Side-chain swaps in a minibinder against a Halomonas cytochrome c5 family protein

The starting design was an 85-residue helical minibinder that lay against its target, a cytochrome c5 family protein from Halomonas, using its third and fourth helices and the loop between them. All structures here were computed, and every verdict on binding is a prediction drawn from a modelled interface, not a measurement.

Target sequence: MKTLSAALVAATAALAFSVTAQAEPDGEAIYNQACMACHMTGAAGAPIKGDAEAWEPRLEKGIEILYTHSIEGFNAMPPKGGNLSLSDEEVKASVDFMVSAVE

Starting binder sequence: SYREMYRLFEEMVRWAEENPDASDEERERQRQELLAQVDALDLSEEERQLMRAFVNLLTSAGFPPEARRAFARDIRRLFRRMINQ

Backbone model:
């Protein structure tokens, strides 16, 4: 009855919670790693993060189009900011982070 | 300094130009080497984050040559402006 049974149950519960806790990507971290090179500098015609005037025509197209262009590439913007290992959800989180800077 | 950042940026661009068909392993090895060089520079936190973002982009497999050339052209212009202040 001592500690072995309690430790096994606690370990199992922790693993289950750890799996569910990782559902939401960190959009700011992804922006810093994959998007900042262009969206902080304006390079290659990228709208600078926080520049509402530059973002307005992109926002008028709607968020679903912004997701699609970021995932598939658009003009000079490479698919997924050039990091093809990102999931679609990770890319969407980075778009949400950038959009939040101008709304 | 901006001159040291510019010199390292040009090294990143040159590597990308010379290694268009690099494997994922070669890209990761180069990424780590360049990140170590960025960390060796005496940079502010913002400058370090930006330089690390350049490393990530220029070593990635998903950055096509035409986009890379436009990017590099604009970043060179930015560096020249910062150095000439």
């Amino acid at each position: 009855m001592k500690t072995l049974s309690a430790a096994l149950v606690a370990a199992t519960a922790a693993l289950a919670f750890s799996v569910t806790a990782q559902a939401e990507p960190d959009g700011e971290a992804i922006y810093n790693q994959a998007c900042m090179a262009c969206h902080m500098t304006g390079a290659a015609g990228a709208p600078i993060k926080g520049d509402a005037e530059a973002w307005e025509p992109r926002l008028e197209k709607g968020i679903e189009i912004l997701y699609t262009h970021s995932i598939e590439g658009f003009n000079a913007m490479p698919p997924k900011g050039g990091n093809l290992s990102l999931s679609d959800e990770e890319v969407k989180a980075s778009v949400d982070f950038m959009v939040s800077a101008v709304e | 300094s901006y001159r040291e950042m510019y010199r390292l940026f040009e090294e990143m661009v040159r590597w990308a130009e010379e290694n268009p068909d690099a494997s994922d392993e070669e890209r990761e090895r180069q990424r780590q080497e360049l990140l170590a060089q960025v960390d060796a520079l005496d940079l502010s936190e913002e400058e370090r984050q930006l330089m690390r973002a350049f490393v990530n982009l220029l070593t990635s497999a998903g950055f096509p040559p035409e986009a890379r050339r436009a990017f590099a052209r604009d970043i060179r212009r930015l560096f020249r402006r910062m150095i000439n202040q």

The binder's third helix ran along the target's Gln33, Met36, Ala37, Met40 and Thr41. Its loop reached the target's Pro78 and Gly82, and its fourth helix covered the target's Ala37, Cys38, Thr41, Ala43 and Ala44. The contacts were mostly nonpolar, with hydrogen bonds going to the target's backbone.

The first mutant was L57H+G62I+F63H+P64L. In the binder, Leu57 had rested on the target's Ala37, Gly62 had shared a backbone hydrogen bond with its Gly82, Phe63 had covered its Pro78, and Pro64 had grazed that same proline. The mutant scored far below the starting design. His57 found the backbone of the target's Gly81, but Ile62 and His63 made no lasting contact, and the binder's Asn56 and Ser60 lost their hydrogen bonds. The loop had probably been unseated, though no single swap could be blamed.

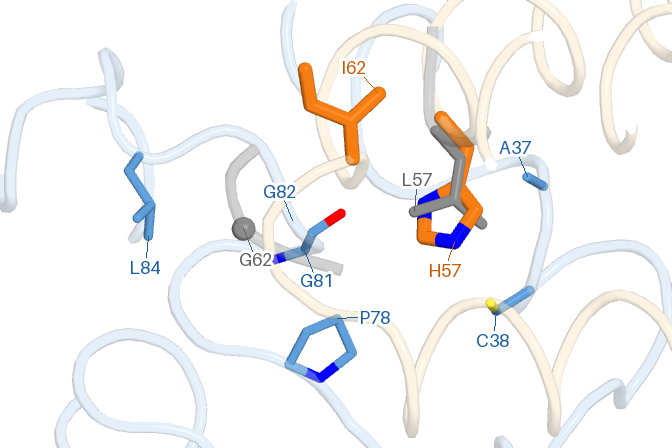
L57H and G62I near the target's Ala37, Gly81 and Gly82, with old side chains in gray, new ones in orange and target residues in blue. Dashes in these pictures mark polar contacts in a single prediction; some don't hold up in repeat predictions, and the text doesn't count them.

A67S changed a fourth-helix alanine that only brushed the target's Ala76. It was predicted to improve binding and became the best design so far. Ser67 settled against Ala76 and hydrogen-bonded to its backbone, while the binder's Glu46 slipped off the target's Met40. A small hydroxyl seems well suited to reaching an exposed loop backbone without crowding it.

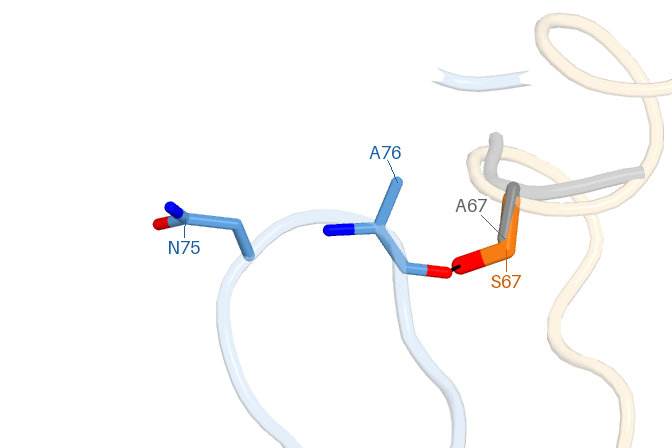
A67S beside the target's Asn75 and Ala76.

F54W+S67G altered that new serine along with Phe54, which lay over the target's Ala37 and Thr41. By the model, this mutant was far less likely to bind, and it could not be placed reliably. Glycine has no hydroxyl to offer and tends to loosen helices, and tryptophan may have been too large; either could have been responsible.

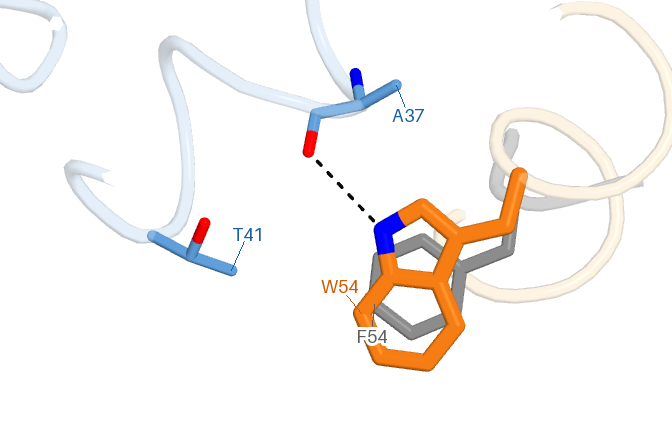
F54W with the target's Ala37 and Thr41.

E25A removed a charge from the binder's second helix, away from the interface. The mutant scored level with the best design so far and was not kept. Ala25 did not reach the target either, and the return of the binder's Glu46 to the target's Met40 brought no evident benefit.

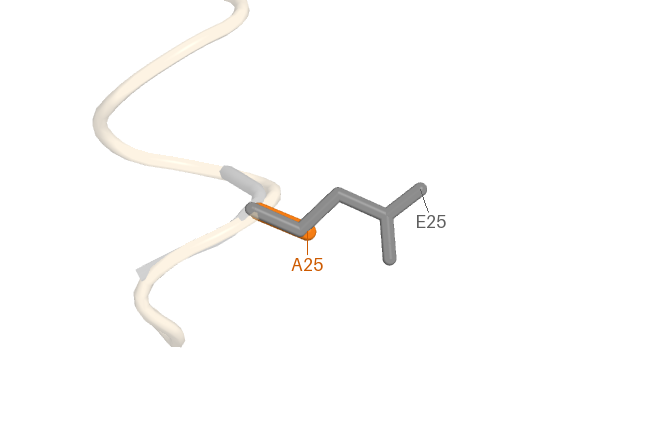
E25A, with no target residue close enough to be drawn.

E26A+E33P+G62S+S67N combined two second-helix positions that made no contact with Gly62 and Ser67, the partners of the target's Gly82 and Ala76. A much weaker binder was expected. Ser62 leaned on the target's Gly82 and Leu84 and Asn67 kept the bond to Ala76, but the binder's Asn56 lost its bond to the target's Gln33. These modest changes hardly explained the drop; a proline disrupting the second helix was a plausible, untested cause.

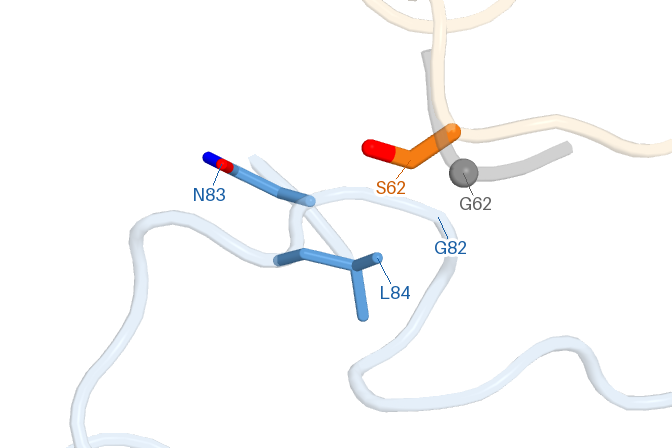
G62S near the target's Gly82, Asn83 and Leu84.

P64W replaced the loop proline at the fringe of the target's Pro78. On its own, this swap was predicted to impair binding severely. Trp64 actually made more contact, lying against the target's Pro78 and Pro79, so the contacts did not account for the result. Perhaps the loop accommodated so large a ring only with strain.

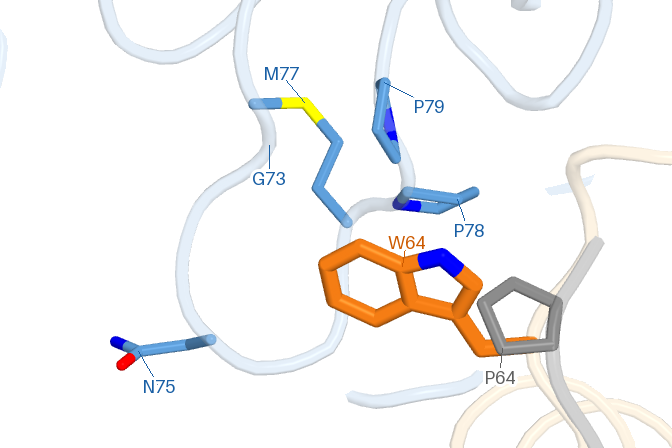
P64W beside the target's Met77, Pro78 and Pro79.

In L35Y+E47Q+G62A+A72V, only Gly62 had been touching the target, through its backbone bond to Gly82. The mutant scored above the best design so far, and all four swaps were carried forward. Ala62 traded that bond for nonpolar contact with the target's Gly82 and Leu84. The binder's Glu46 and Leu50 picked up the target's Met40 and Met36, respectively, while its Leu57 left Ala37. The new methyl group may have helped, but Ser62 had reached the same residues in a low-scoring mutant, and the three swaps off the interface could also have mattered.

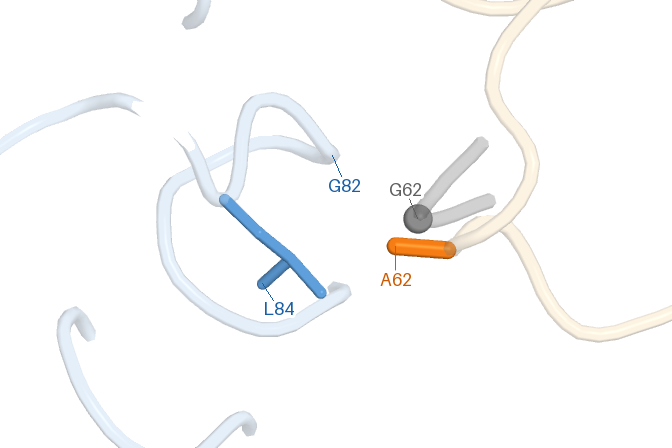
G62A with the target's Gly82 and Leu84.

L50Q+N56A+F71Y+D74V involved both binding helices. Leu50 had spanned the target's Met36, Met40 and Thr41, and Phe71 its Ala37, Cys38 and Ala43; Asn56 and Asp74 had bonded to the backbone of its Gln33 and Ala44. The model made binding far less likely and found no dependable arrangement. The swaps put polar groups into nonpolar contacts and removed hydrogen-bonding side chains, so several causes were possible.

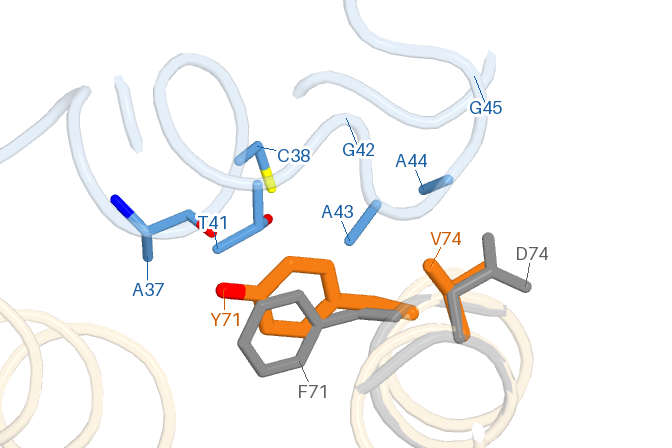
F71Y and D74V laid onto the earlier design's pose, near the target's Ala37, Cys38, Ala43 and Ala44.

E46D+A53K shortened the glutamate by the target's Met40 and lengthened the alanine facing its Met36 and Ala37. This pair scored far below the best design so far, with the binder's position left uncertain. Lysine was the likelier culprit, since it brought a long, charged chain to a spot where a methyl group had already reached the target helix.

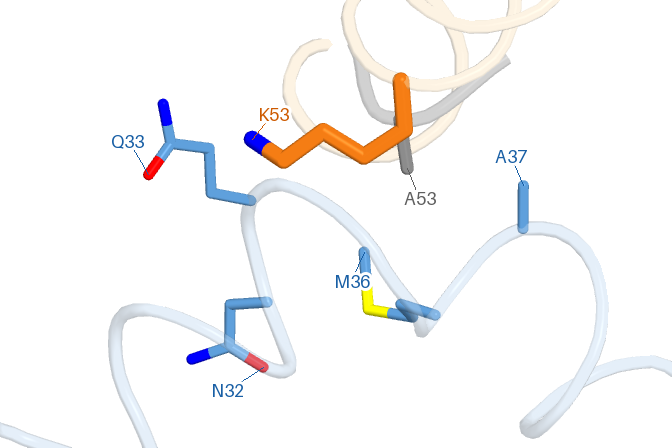
A53K facing the target's Gln33, Met36 and Ala37.

Q49W+D74F put aromatic rings in place of Gln49, which rested on the target's Met36, and Asp74, which touched its Ala43 and bonded to Ala44. The prediction was for a far weaker binder, and no trustworthy complex emerged. Phenylalanine could not have kept the side-chain hydrogen bond, and either ring may have been too bulky.

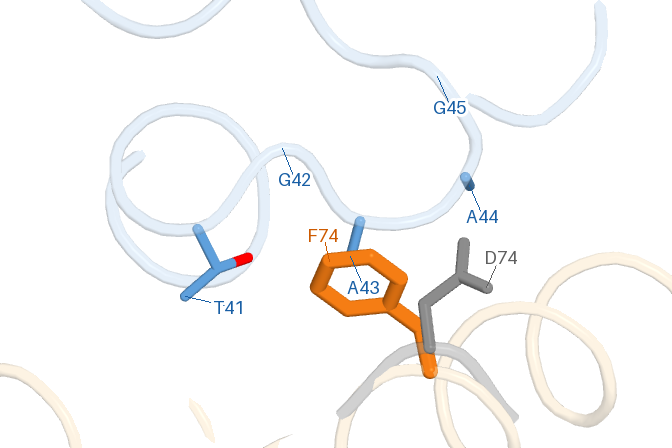
D74F near the target's Ala43, Ala44 and Gly45.

A61P changed a loop alanine that had no stable contact with the target. Predicted binding was essentially unchanged, and the swap was not retained. Pro61 stayed clear of the target as well, and the binder's Ser60 lost some contact with the target's Gly82. The loop apparently tolerated a stiffer residue here without profiting from it.

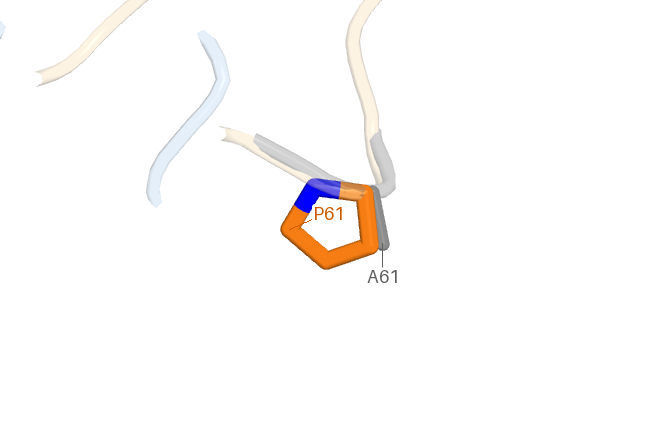
A61P, with no target residue near enough to appear.

Q49L+P64S returned to the glutamine on the target's Met36 and the proline skimming its Pro78. The model judged this mutant more likely to bind, and it became the best design so far. Leu49 stayed on Met36, while Ser64 made no persistent contact. The binder's Leu57 regained the target's Ala37, and its Ala53 let go of Met36. Leucine is a natural partner for methionine's greasy side chain, but a more relaxed loop could also have contributed.

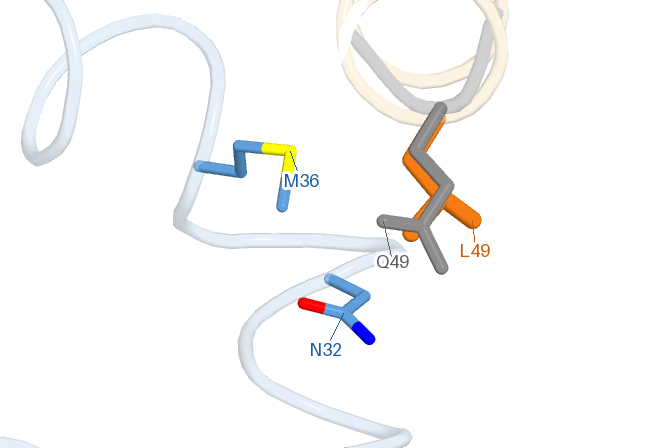
Q49L beside the target's Asn32 and Met36.

A53L+F63H changed the alanine against the target's Ala37 and the phenylalanine over its Pro78. The pair was predicted to impair binding greatly, and the model could not settle on a complex. Leucine may have wedged the helices apart, while the smaller, more polar histidine had already failed to hold Pro78 in the first mutant.

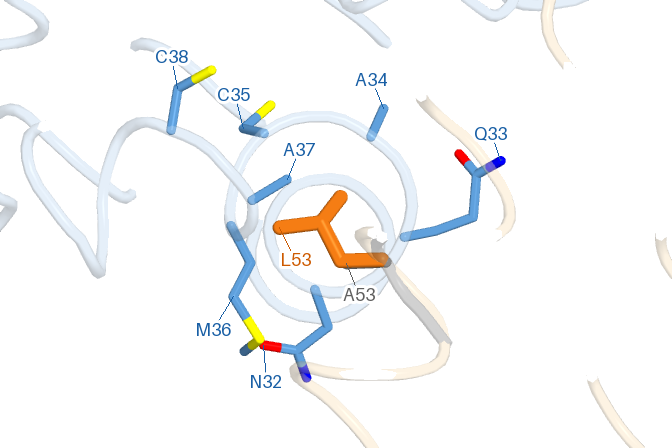
A53L laid onto the earlier design's pose, near the target's Gln33, Met36 and Ala37.

F54L took away the ring that covered the target's Ala37 and Thr41. It scored below the best design so far. Leu54 only just reached Ala37, and the binder's Leu50 and Leu57 lost their hold on Thr41 and Ala37, respectively. The effect seemed to spread along the helix to the neighbouring contacts.

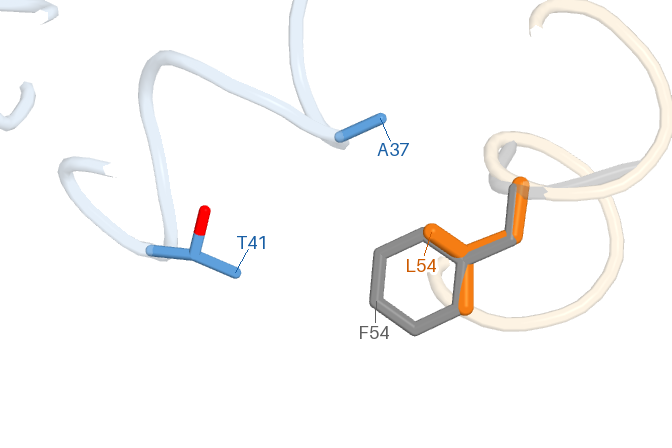
F54L with the target's Ala37 and Thr41.

F54I put leucine's isomer in place of the same phenylalanine. This time the model expected binding about as strong as before, and Phe54 stayed. Ile54 also did little more than graze the target's Ala37, but the neighbouring contacts survived. An aromatic ring was therefore not essential, and preserving the fit of the neighbours may have mattered more than direct contact.

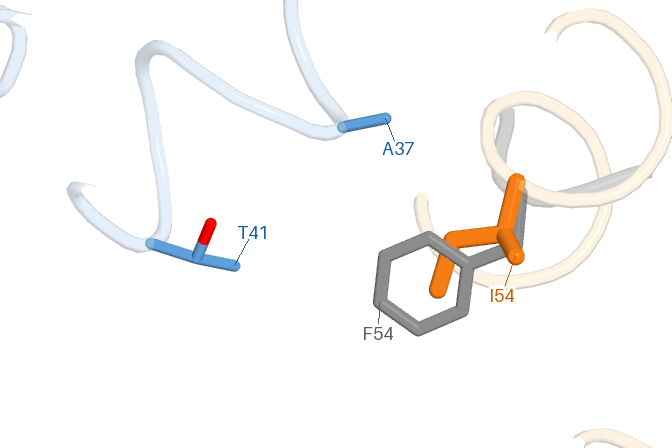
F54I next to the target's Ala37 and Thr41.

L49A+A53K+I75F+L78D replaced Leu49 on the target's Met36, Ala53 on its Ala37, Ile75 on its Thr41 and Ala43, and Leu78 on its Thr41. Binding became far less likely by the model, which gave no credible placement. Lys53 again appeared in a poor mutant, but so did a trimmed leucine, an enlarged isoleucine and a charge at a nonpolar contact, and their effects could not be separated.

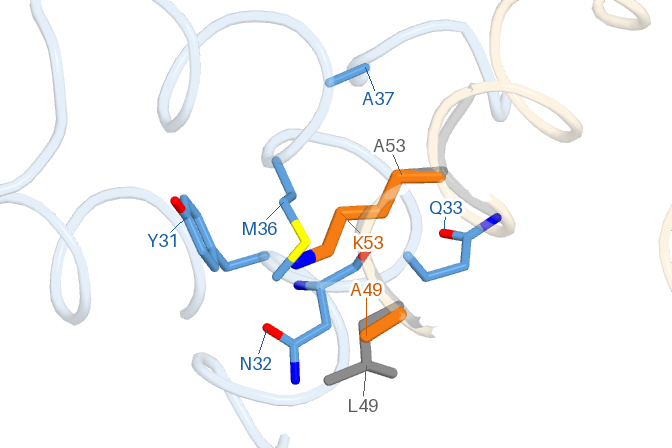
A53K and L49A laid onto the earlier design's pose, near the target's Asn32, Gln33, Met36 and Ala37.

L50F+F71Q changed the leucine bridging the target's Met36, Met40 and Thr41 and the phenylalanine over its Ala37, Cys38 and Ala43. The mutant scored far below the best design so far. Phe50 kept only Met40, and Gln71 gave up Ala37 while gaining a bond to the backbone of the target's Ala76. The binder's Glu46, Ser67 and Ile75 also lost contacts. The new hydrogen bond apparently could not make up for the lost nonpolar fit.

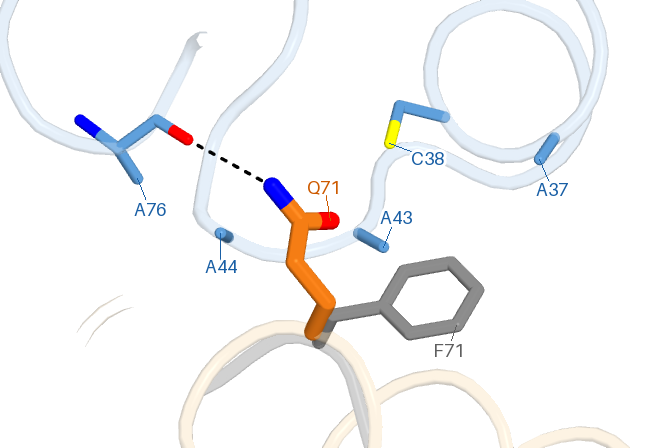
F71Q among the target's Ala37, Cys38, Ala43 and Ala76.

L49F enlarged the leucine resting on the target's Met36. A weaker binder was expected from this swap. Phe49 still lay on Met36, so the contacts offered no clear explanation; a flat, rigid ring may simply have matched the methionine less well.

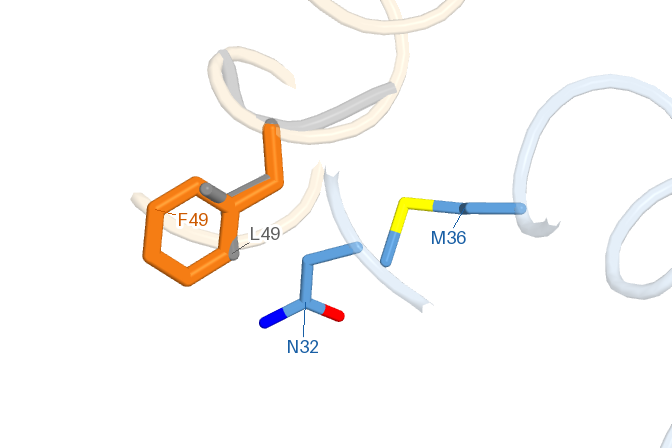
L49F beside the target's Asn32 and Met36.

D74N neutralized the aspartate that touched the target's Ala43 and bonded to the backbone of its Ala44. The swap was predicted to impair binding. Asn74 kept both interactions, which left the cause uncertain, although a charged carboxylate generally accepts a stronger hydrogen bond from a backbone NH than an amide does.

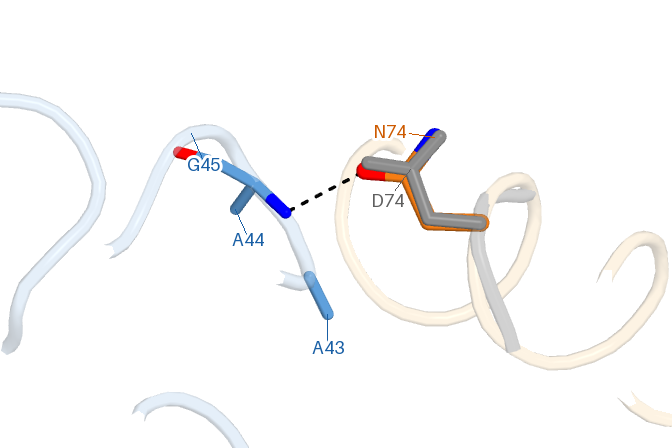
D74N near the target's Ala43, Ala44 and Gly45.

The best design overall was the one reached with Q49L+P64S, carrying L35Y+E47Q+Q49L+G62A+P64S+A67S+A72V relative to the start. It scored far above the starting design, and its interface was modelled with confidence.

Final binder sequence: SYREMYRLFEEMVRWAEENPDASDEERERQRQELYAQVDALDLSEEQRLLMRAFVNLLTSAAFSPESRRAFVRDIRRLFRRMINQ

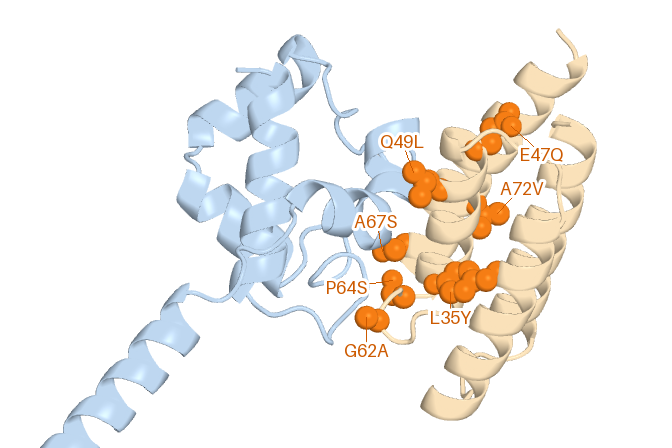
The whole final complex, with the target in pale blue, the binder in pale orange and the side chains that differ from the start as orange spheres.

The predictions favored a close, nonpolar cover for the target's surface from Met36 to Ala43. On the binder, that meant leucines at 49, 50 and 57, a small alanine at 53, phenylalanine or isoleucine at 54, and Phe71, Ile75 and Leu78 on the fourth helix. In the binder's loop, they favored Phe63 over the target's Pro78 and Ala62 against its Gly82 and Leu84. Around this core, short polar side chains reached the target's backbone: Asn56 to Gln33, Ser60 to Gly82, Ser67 to Ala76 and Asp74 to Ala44.

Single swaps gave the firmest guidance, favoring serine over alanine at binder position 67 and aspartate over asparagine at 74, and arguing against phenylalanine at 49, leucine at 54 and tryptophan at 64. Combined swaps suggested, less securely, avoiding large side chains at 53, polar or charged replacements in the nonpolar patch, and proline within a helix. Added bulk or an extra contact was no guarantee of a better prediction, and the model generally preferred side chains that fitted the surface and left their neighbours in place.